# Fitting an antibody to the charged face of an S1 motif

How do you cover exposed hydrophobic side chains when both acids and bases surround them? That was the problem at this site on a bacterial S1 motif domain-containing protein, and the binder was an antibody Fv. All structures and outcomes here were computed predictions, not measurements.

Target: MSAEGLQVAKDCIEGITAEVEVGKLYRGKVVSIKDFGCFVEVLPGKDGLVHISELANFRVKKTEDIVKDGDEIWVKCIGVDDKGRVKLSRKAAMEERKAEFSDDEEGGEGPDTSDDSEE

Starting antibody: VH: QVQLVQSGAEVKKPGSSVKVSCKASGGTFSDYDYSWVRQAPGQGLEYLGEVYSEFGATNYNKKFKGRVTITADKSTSTAYMELSSLRSEDTAVYYCARDSDKSYSWLDTIAYWGQGTMVTVSS VL: DVVMTQSPLSLPVTLGQPASISCRSSQSVETAFGNSYLNWFQQRPGQSPRRLIYKATNRDSGVPDRFSGSGSGTDFTLKISRVEAEDVGVYYCMQNRQSPPTFGQGTKLEIK

This is the structural model for those sequences.
Amino acid sequence: MSAEGLQVAKDCIEGITAEVEVGKLYRGKVVSIKDFGCFVEVLPGKDGLVHISELANFRVKKTEDIVKDGDEIWVKCIGVDDKGRVKLSRKAAMEERKAEFSDDEEGGEGPDTSDDSEE
Amino acid sequence: QVQLVQSGAEVKKPGSSVKVSCKASGGTFSDYDYSWVRQAPGQGLEYLGEVYSEFGATNYNKKFKGRVTITADKSTSTAYMELSSLRSEDTAVYYCARDSDKSYSWLDTIAYWGQGTMVTVSS
Amino acid sequence: DVVMTQSPLSLPVTLGQPASISCRSSQSVETAFGNSYLNWFQQRPGQSPRRLIYKATNRDSGVPDRFSGSGSGTDFTLKISRVEAEDVGVYYCMQNRQSPPTFGQGTKLEIK
């Protein structure tokens, strides 16, 4: 069995059953606002929870102070619950992207999409 | 396999409170989230709120905010809905519902329903 | 809140004939990835609701294949290819794209 043949088979399976991977960054779209956070769709038919404590590196009083329905935001998959539902963090994603551009300030040019291409 | 067994019918006076229980079986209780929906006699369905049992967070329909409290007790596998300051228009069948086993989506809720609890508010 | 409007509200049908129920939302219940979070429920007389369809087109476990859902965005249809006596009841659509989830007014299916 060749390494190339194995990789092609893995790619087909992942394409059919694409899953959100722990530790990966995604550019997702906010699909629901809740009192305790928001739901963000990161792949077709795949959504995760950004808990209000994961929205920013400061205390957030209301979810809608940070995000609105339909916003595109960077999120990091930080885990999967026992049922298999995805947990996301905007805070962790912002820290990872900020570290990638150590001199960047809020509102500066963001990094390229190289982290997204690793998916 | 999934069963949601609710507490029995209640007759209440205006101004009082009611607490309805929903005992869940057919899975690990904390894997699922529980919603409450009511149906006034001869009327349609109206969402009250939900509890996310893993971390105890709630979301409420703004029309009931301040009057409804939804909780989950992992030790008894039971979700609760308490409605306060009852009025005659709160007379309804109150249902609990659970999300699905077949979807890993946070948006795929209100899949399996309990048998309902009739709450009658009369003086 | 998203308003869900069903048509017709009363649907008399002859046994063995098809039935069609429309549901329209006041705003799109479709995500950017094209998924519509629209469910259909059946409530038989004296019973609690039962989910038939989720995400507009997916039949729930144990639901007969004579039931099918279609549509996207704001316009959705539940079809029963051949109505049986056990199909009597009220049918509700529900959106769960936007909080709070909201239901249509219901469509009462009757055998004429």
């Amino acid at each position: 069995m060749s390494a190339e043949g194995l990789q092609v088979a893995k790619d087909c399976i992942e394409g059919i059953t694409a899953e959100v991977e722990v530790g990966k960054l995604y550019r997702g779209k906010v699909v629901s606002i809740k009192d305790f956070g928001c739901f963000v769709e990161v792949l077709p038919g795949k959504d995760g929870l950004v808990h209000i404590s994961e929205l920013a590196n400061f205390r957030v009083k209301k979810t809608e102070d940070i995000v609105k329905d339909g916003d595109e935001i960077w999120v990091k998959c930080i885990g999967v619950d026992d049922k298999g539902r995805v947990k996301l963090s905007r805070k962790a994603a912002m820290e990872e992207r900020k570290a990638e551009f150590s001199d960047d300030e809020e509102g500066g040019e963001g990094p390229d999409t190289s982290d997204d291409s690793e998916e | 396999q999934v069963q949601l067994v609710q507490s029995g019918a209640e007759v209440k006076k205006p101004g009082s409170s009611v607490k309805v229980s929903c005992k869940a079986s057919g899975g690990t209780f904390s894997d699922y989230d529980y919603s409450w929906v009511r149906q006034a006699p001869g009327q349609g369905l109206e969402y009250l709120g939900e509890v996310y049992s893993e971390f105890g967070a709630t979301n409420y329909n703004k029309k009931f905010k301040g009057r409804v409290t939804i909780t989950a007790d992992k030790s008894t596998s039971t979700a609760y809905m308490e409605l306060s300051s009852l009025r005659s228009e709160d007379t309804a069948v109150y249902y609990c519902a659970r999300d699905s086993d077949k979807s890993y989506s946070w948006l795929d809720t209100i899949a399996y329903w309990g048998q309902g609890t009739m709450v009658t508010v009369s003086s | 809140d998203v308003v869900m409007t069903q048509s017709p509200l009363s649907l008399p049908v002859t046994l063995g004939q098809p039935a069609s129920i429309s549901c329209r939302s006041s705003q799109s219940v479709e995500t950017a990835f094209g998924n519509s979070y629209l469910n259909w429920f059946q409530q038989r007389p004296g019973q609690s609701p039962r989910r038939l369809i989720y995400k507009a087109t997916n039949r729930d476990s144990g639901v007969p294949d004579r039931f099918s859902g279609s549509g996207s965005g704001t316009d959705f249809t539940l079809k029963i290819s051949r109505v049986e006596a056990e199909d009597v009841g009220v049918y509700y659509c529900m959106q769960n794209r936007q909080s709070p989830p909201t239901f249509g007014q219901g469509t009462k299916l009757e055998i004429k």

Numbering runs sequentially along each chain and follows no antibody scheme. The parent sequence means the best design so far, and only improvements were carried forward.

## 1. Heavy-chain D31N, light-chain A32P

Heavy-chain Asp31 sat near the like-charged target Asp82 and hydrogen-bonded through its backbone to target Arg85. Light-chain Ala32 rested on target Lys29. All told, the variant was predicted to bind more strongly, and it became the parent sequence.

Asn31 kept the backbone bond without the repulsion, while Pro32 added contact with target Val31. Neighboring light-chain Phe33 gained a backbone hydrogen bond to target Glu41, so proline may have steadied that loop, although this variant could not separate the mutations.

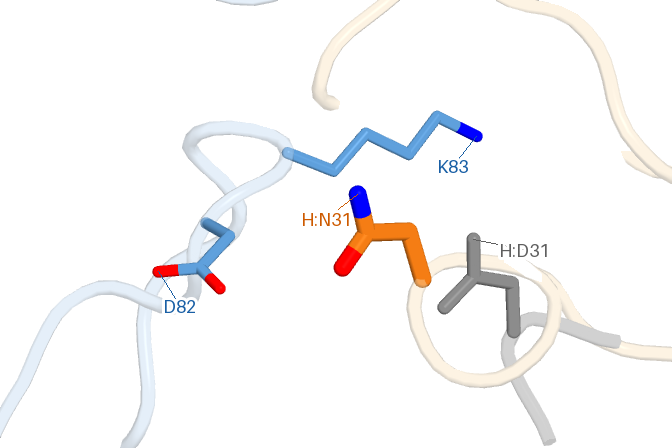
Heavy-chain D31N beside target Asp82 and Lys83, with the old side chain gray, the new one orange and the target blue. Only one of the repeated predictions is pictured each time, with dashes for its possible hydrogen bonds; the text goes by what most predictions agree on, which may be fewer bonds.

## 2. Light-chain F33L and Y54F

Light-chain Phe33 lay against target Glu41, Leu43 and Pro44, while framework Tyr54 had no steady partner. Predicted binding was on par with that of the parent sequence.

Leu33 reproduced those contacts and Phe54 stayed unengaged, suggesting that this patch did not require an aromatic ring.

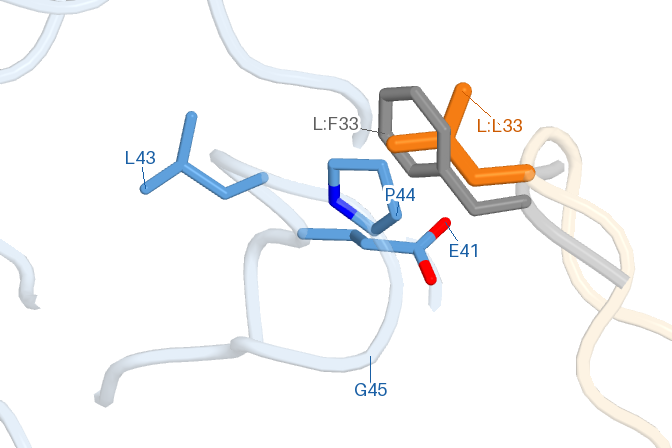
Light-chain F33L with target Glu41, Leu43 and Pro44.

## 3. Heavy-chain N31H

Consider replacing heavy-chain Asn31, whose backbone bonded to target Arg85. Modelled affinity was neither raised nor lowered.

His31 exchanged that bond for contact with target Asp82, apparently an even trade.

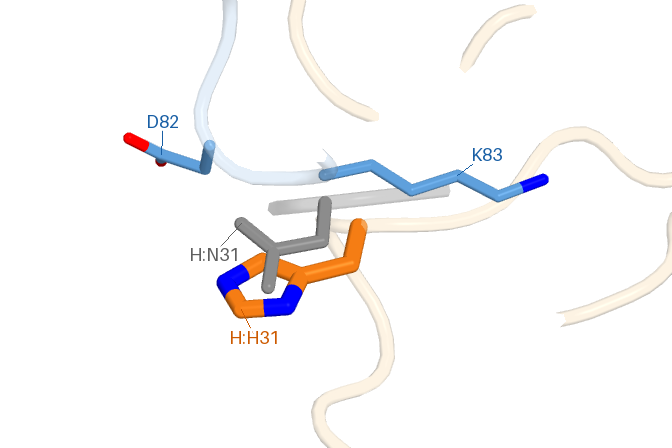
Heavy-chain N31H with target Asp82 and Lys83.

## 4. Heavy-chain E50D, light-chain Y54N

Heavy-chain Glu50 formed a salt bridge with target Lys34, and light-chain Tyr54 made no lasting contact. Judged against the parent sequence, the pair conferred no real change in predicted binding.

The shorter Asp50 lost the bridge, and Asn54 found no partner. Either the bridge was dispensable, or new hydrogen bonds from heavy-chain Asn31 to target Asp81 and Arg85 compensated.

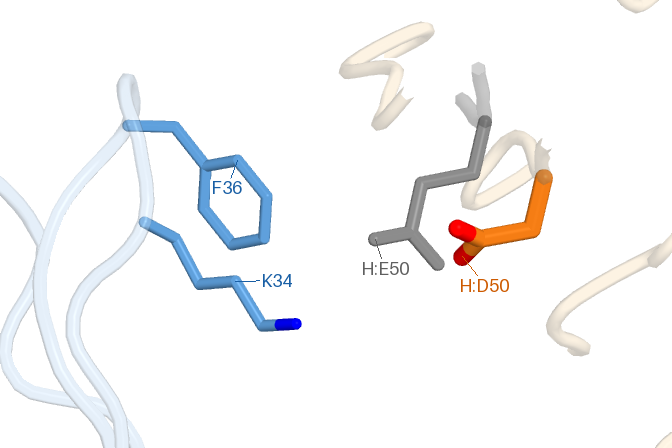
Heavy-chain E50D with target Lys34 and Phe36.

## 5. Heavy-chain Y52V

In the parent sequence, heavy-chain Tyr52 only grazed target Asp81, Arg85 and Lys87. With Y52V included, the antibody was expected to outbind its parent, and the mutation was kept.

Val52 settled against target Phe36, a contact that tyrosine had lost in the first variant. A compact hydrophobic group probably suited that ring better than a large side chain loosely placed among charges.

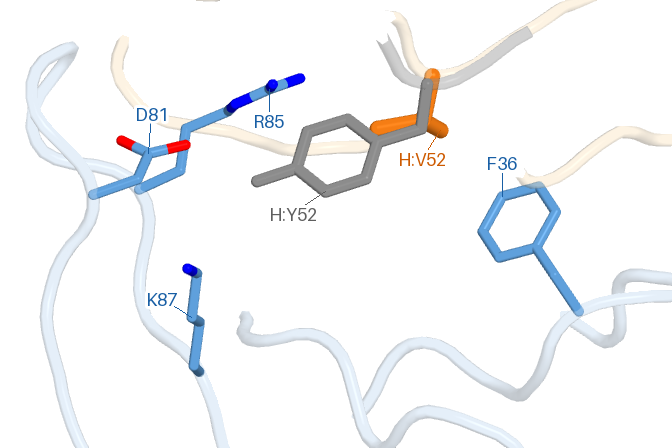
Heavy-chain Y52V with target Phe36, Asp81, Arg85 and Lys87.

## 6. Heavy-chain N31D

Heavy-chain Asn31 now just brushed target Asp82, Lys83 and Arg85. The reverted variant's computed binding paralleled that of the parent sequence.

Asp31 regained the backbone bond to target Arg85 and again sat near target Asp82. The repulsion evidently cost little, which hints that light-chain A32P mattered more in the first variant.

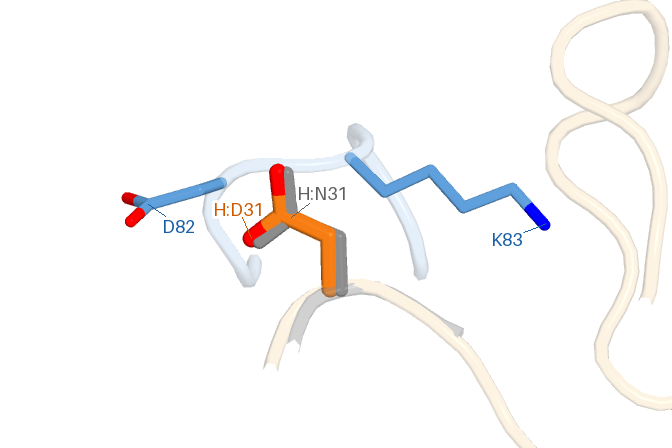
Heavy-chain N31D with target Asp82 and Lys83.

## 7. Heavy-chain S105D, light-chain N35D

Heavy-chain Ser105 hydrogen-bonded to target Asp47, and light-chain Asn35 skimmed target Glu41 and Gly45. Overall, this variant was predicted to bind far more weakly.

Asp105 now faced target Asp47 without the hydrogen bond, and Asp35 approached target Glu41. Repulsion between carboxylates was the likely cause, though each mutation's share was unknown.

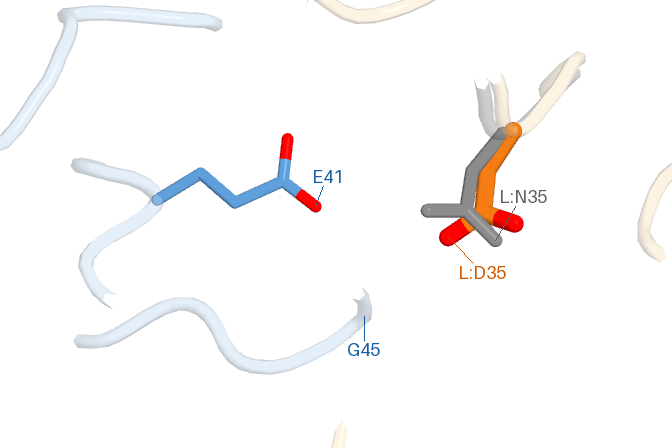
Light-chain N35D with target Glu41 and Gly45, the old binder overlaid on the new pose.

## 8. Heavy-chain D99Q and W106F

Heavy-chain Asp99 formed salt bridges with target Lys83 and Arg85. Heavy-chain Trp106 nestled among target Phe39, Gly48, Leu49 and Arg85, and hydrogen-bonded to the backbone of target Val86. Modelled binding after these mutations was far worse than the parent's.

Gln99 reduced the bridges to hydrogen bonds. Phe106 kept the packing but, lacking the indole NH, lost the bond to Val86. Either loss, or both, could explain the drop.

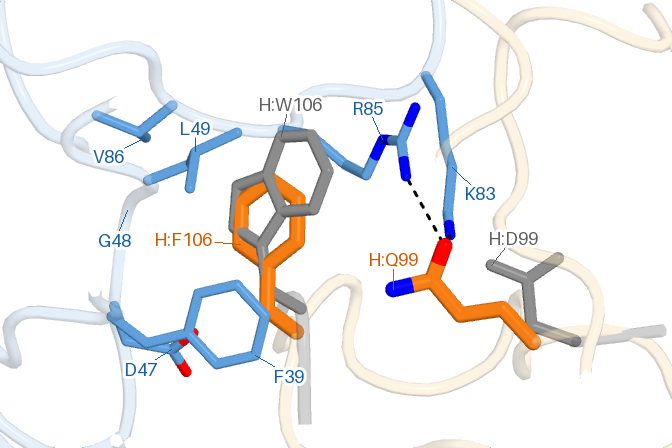
Heavy-chain W106F and D99Q with target Phe39, Leu49, Lys83, Arg85 and Val86.

## 9. Light-chain P32S and F33N

Take light-chain Pro32, which touched target Lys29 and Val31, and its neighbor Phe33, which covered target Glu41 through Pro44. Making both polar lowered the predicted affinity.

Ser32 scarcely reached target Lys29, and Asn33 engaged only target Glu41. Since leucine had been tolerated at 33, lost hydrophobic coverage was a plausible cause, perhaps alongside a looser loop.

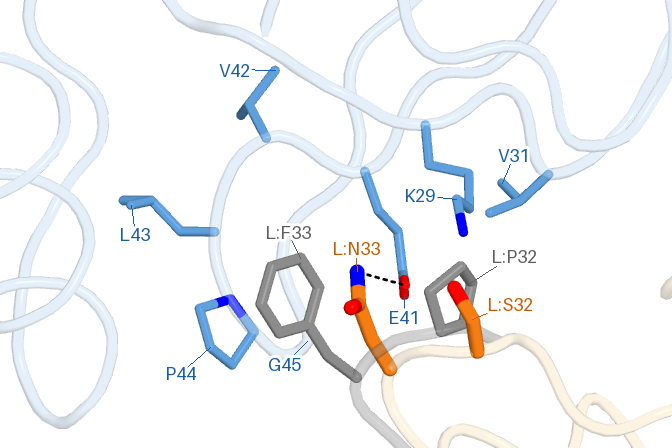
Light-chain F33N and P32S with target Lys29, Val31 and Glu41 through Gly45.

## 10. Heavy-chain E50I and S100R

Heavy-chain Glu50 paired with target Lys34, while the backbone of heavy-chain Ser100 bonded to target Lys83. Against the parent sequence, the mutations diminished computed binding.

Both interactions disappeared, and Arg100 hardly met Lys83. Losing the bridge had been tolerated with Asp50, so likelier causes were a positive charge near target Lys83 or the removal of the acid at 50 altogether.

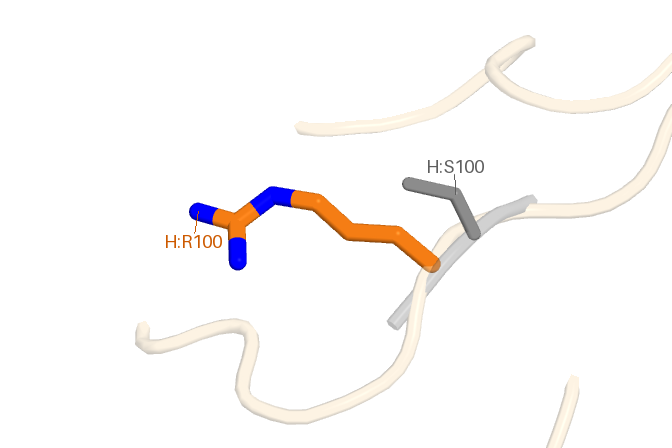
Heavy-chain S100R, with no target residue near enough to draw.

## 11. Light-chain S99E

Light-chain Ser99 leaned on target Lys34. With S99E in place, the antibody was expected to track the parent sequence closely.

Glu99 added a salt bridge to that lysine. Meanwhile, heavy-chain Phe55 left target Leu49 and His51, and light-chain Gln98 lost its bond to target Asp69, possibly cancelling the gain.

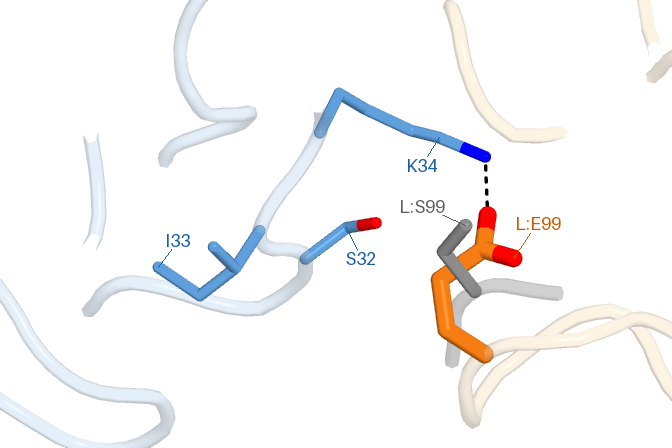
Light-chain S99E with target Ser32, Ile33 and Lys34.

## 12. Heavy-chain V52I, light-chain R97F

Heavy-chain Val52 touched target Phe36. Light-chain Arg97 lay on target Val31, bonded to its backbone and formed a salt bridge with target Asp69. In predicted binding, the variant underperformed the parent sequence.

Ile52 and Phe97 both preserved the packing, but arginine's polar interactions were gone. That seemed the likelier cost, although isoleucine's extra bulk could not be excluded.

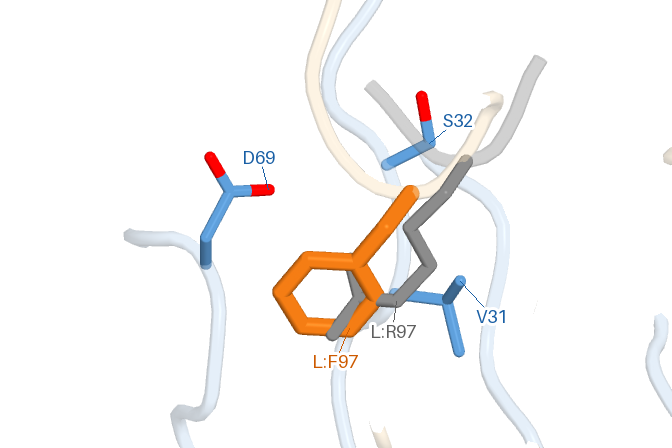
Light-chain R97F with target Val31, Ser32 and Asp69.

## 13. Heavy-chain A57Y and N59K

Heavy-chain Ala57 and Asn59 both met target Phe36, and Asn59 also touched target Lys34 and bonded to the backbone of target Asp35. All told, the variant was predicted to bind far more weakly.

No reliable pose emerged, so contacts could not explain the result. Crowding at Phe36 and repulsion between lysines are only guesses.

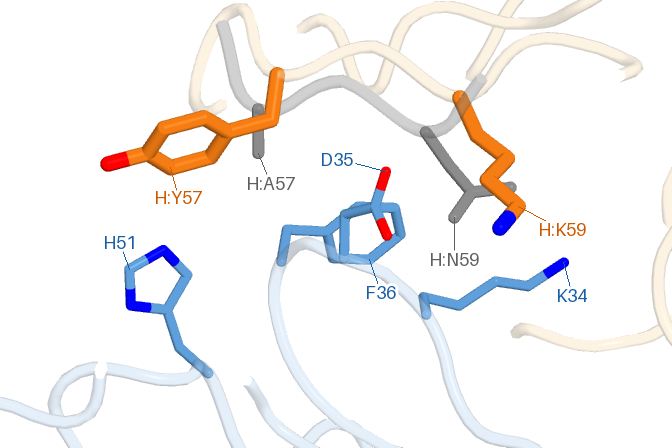
Heavy-chain N59K and A57Y with target Lys34, Asp35, Phe36 and His51.

## 14. Heavy-chain V52M

Heavy-chain Val52, the partner of target Phe36, was this time changed alone. Computed binding was worse than that of the parent sequence.

Met52 reached both target Phe36 and Leu49, but heavy-chain Phe55 lost target Leu49 and His51. The longer, more flexible side chain may have displaced its neighbor.

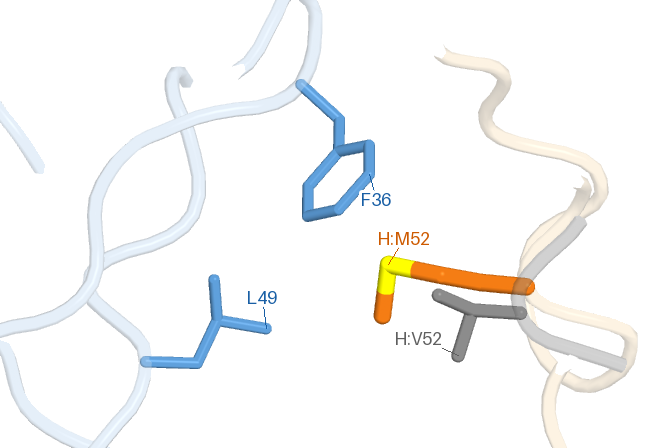
Heavy-chain V52M with target Phe36 and Leu49.

## 15. Heavy-chain Y104T, light-chain S99D

Consider heavy-chain Tyr104, which lay on target Lys83 and Gly84, and light-chain Ser99, which touched target Lys34. Mutating both raised the predicted affinity, giving a new parent sequence.

Thr104 retained only the Gly84 contact, while Asp99 added a salt bridge to Lys34. Glutamate had made that bridge without benefit, so the gain may have come from aspartate's shorter reach, the smaller residue at 104, or both.

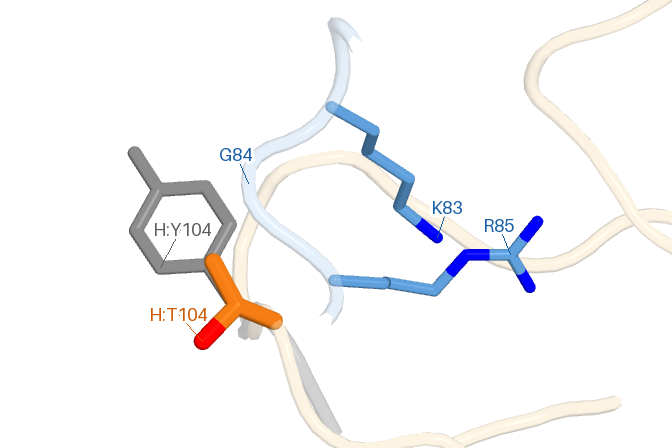
Heavy-chain Y104T with target Lys83, Gly84 and Arg85.

## 16. Heavy-chain N31I, light-chain N35W

Heavy-chain Asn31 bonded through its backbone to target Arg85, and light-chain Asn35 lightly brushed target Glu41 and Gly45. Judged against the parent sequence, the mutations left modelled binding about the same.

Ile31 kept the bond, which needs no particular side chain. Trp35 reached target Pro44 and Gly45, perhaps too peripherally to matter.

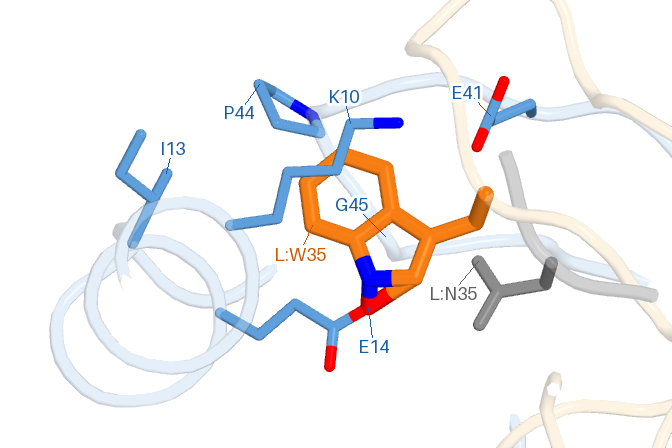
Light-chain N35W with target Glu41, Pro44 and Gly45.

## 17. Light-chain N35T and Q98K

Light-chain Asn35 made glancing contact with target Glu41 and Gly45, as light-chain Gln98 did with target Asp69. With both mutations included, the antibody was expected to bind much like the parent sequence.

Thr35 remained marginal, and Lys98 formed a salt bridge with target Asp69. The cost of stripping water from those charges may have offset their attraction.

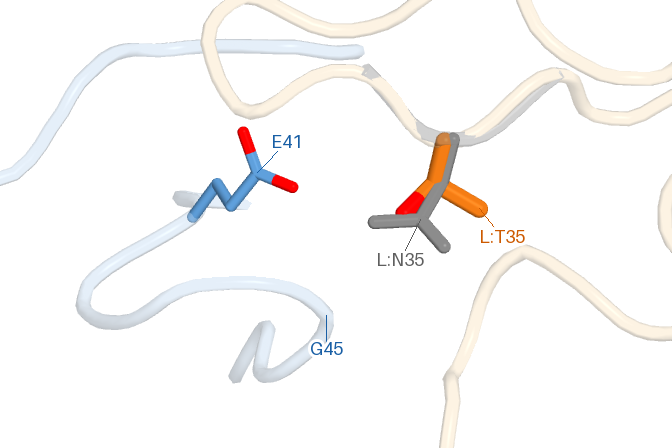
Light-chain N35T with target Glu41 and Gly45.

## The resulting design

Variant 15 was the best overall, with far better predicted binding than the start. It carried heavy-chain D31N, Y52V and Y104T, plus light-chain A32P and S99D.

Final antibody: VH: QVQLVQSGAEVKKPGSSVKVSCKASGGTFSNYDYSWVRQAPGQGLEYLGEVVSEFGATNYNKKFKGRVTITADKSTSTAYMELSSLRSEDTAVYYCARDSDKSTSWLDTIAYWGQGTMVTVSS VL: DVVMTQSPLSLPVTLGQPASISCRSSQSVETPFGNSYLNWFQQRPGQSPRRLIYKATNRDSGVPDRFSGSGSGTDFTLKISRVEAEDVGVYYCMQNRQDPPTFGQGTKLEIK

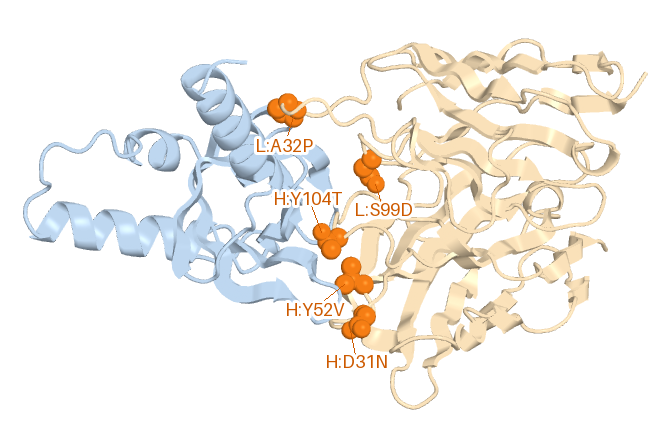
The whole final complex, with the target pale blue, the antibody pale orange and side chains that differ from the start as orange spheres.

## What this target wants

On the heavy chain, the predictions favored compact Val52 against target Phe36, with small Ala57 and neutral Asn59 alongside. They also favored Trp106 on target Phe39 and Leu49, an acid at 99 facing target Lys83 and Arg85, and a neutral hydrogen-bond donor at 105 for target Asp47.

On the light chain, they favored Pro32 over target Val31, a hydrophobic residue at 33 beside target Leu43 and Pro44, and Arg97 reaching target Asp69. Light-chain Asp99, facing target Lys34, was favored together with heavy-chain Thr104. Most of these preferences came from paired mutations, so individual contributions remain inferences.

Heavy-chain 31 and light-chain 54 were permissive, as was light-chain 35 for the neutral residues tried. The predictions argued against placing acids beside target Asp47 and Glu41, adding bulky or basic residues near target Phe36 and Lys83, and assuming that another salt bridge would help.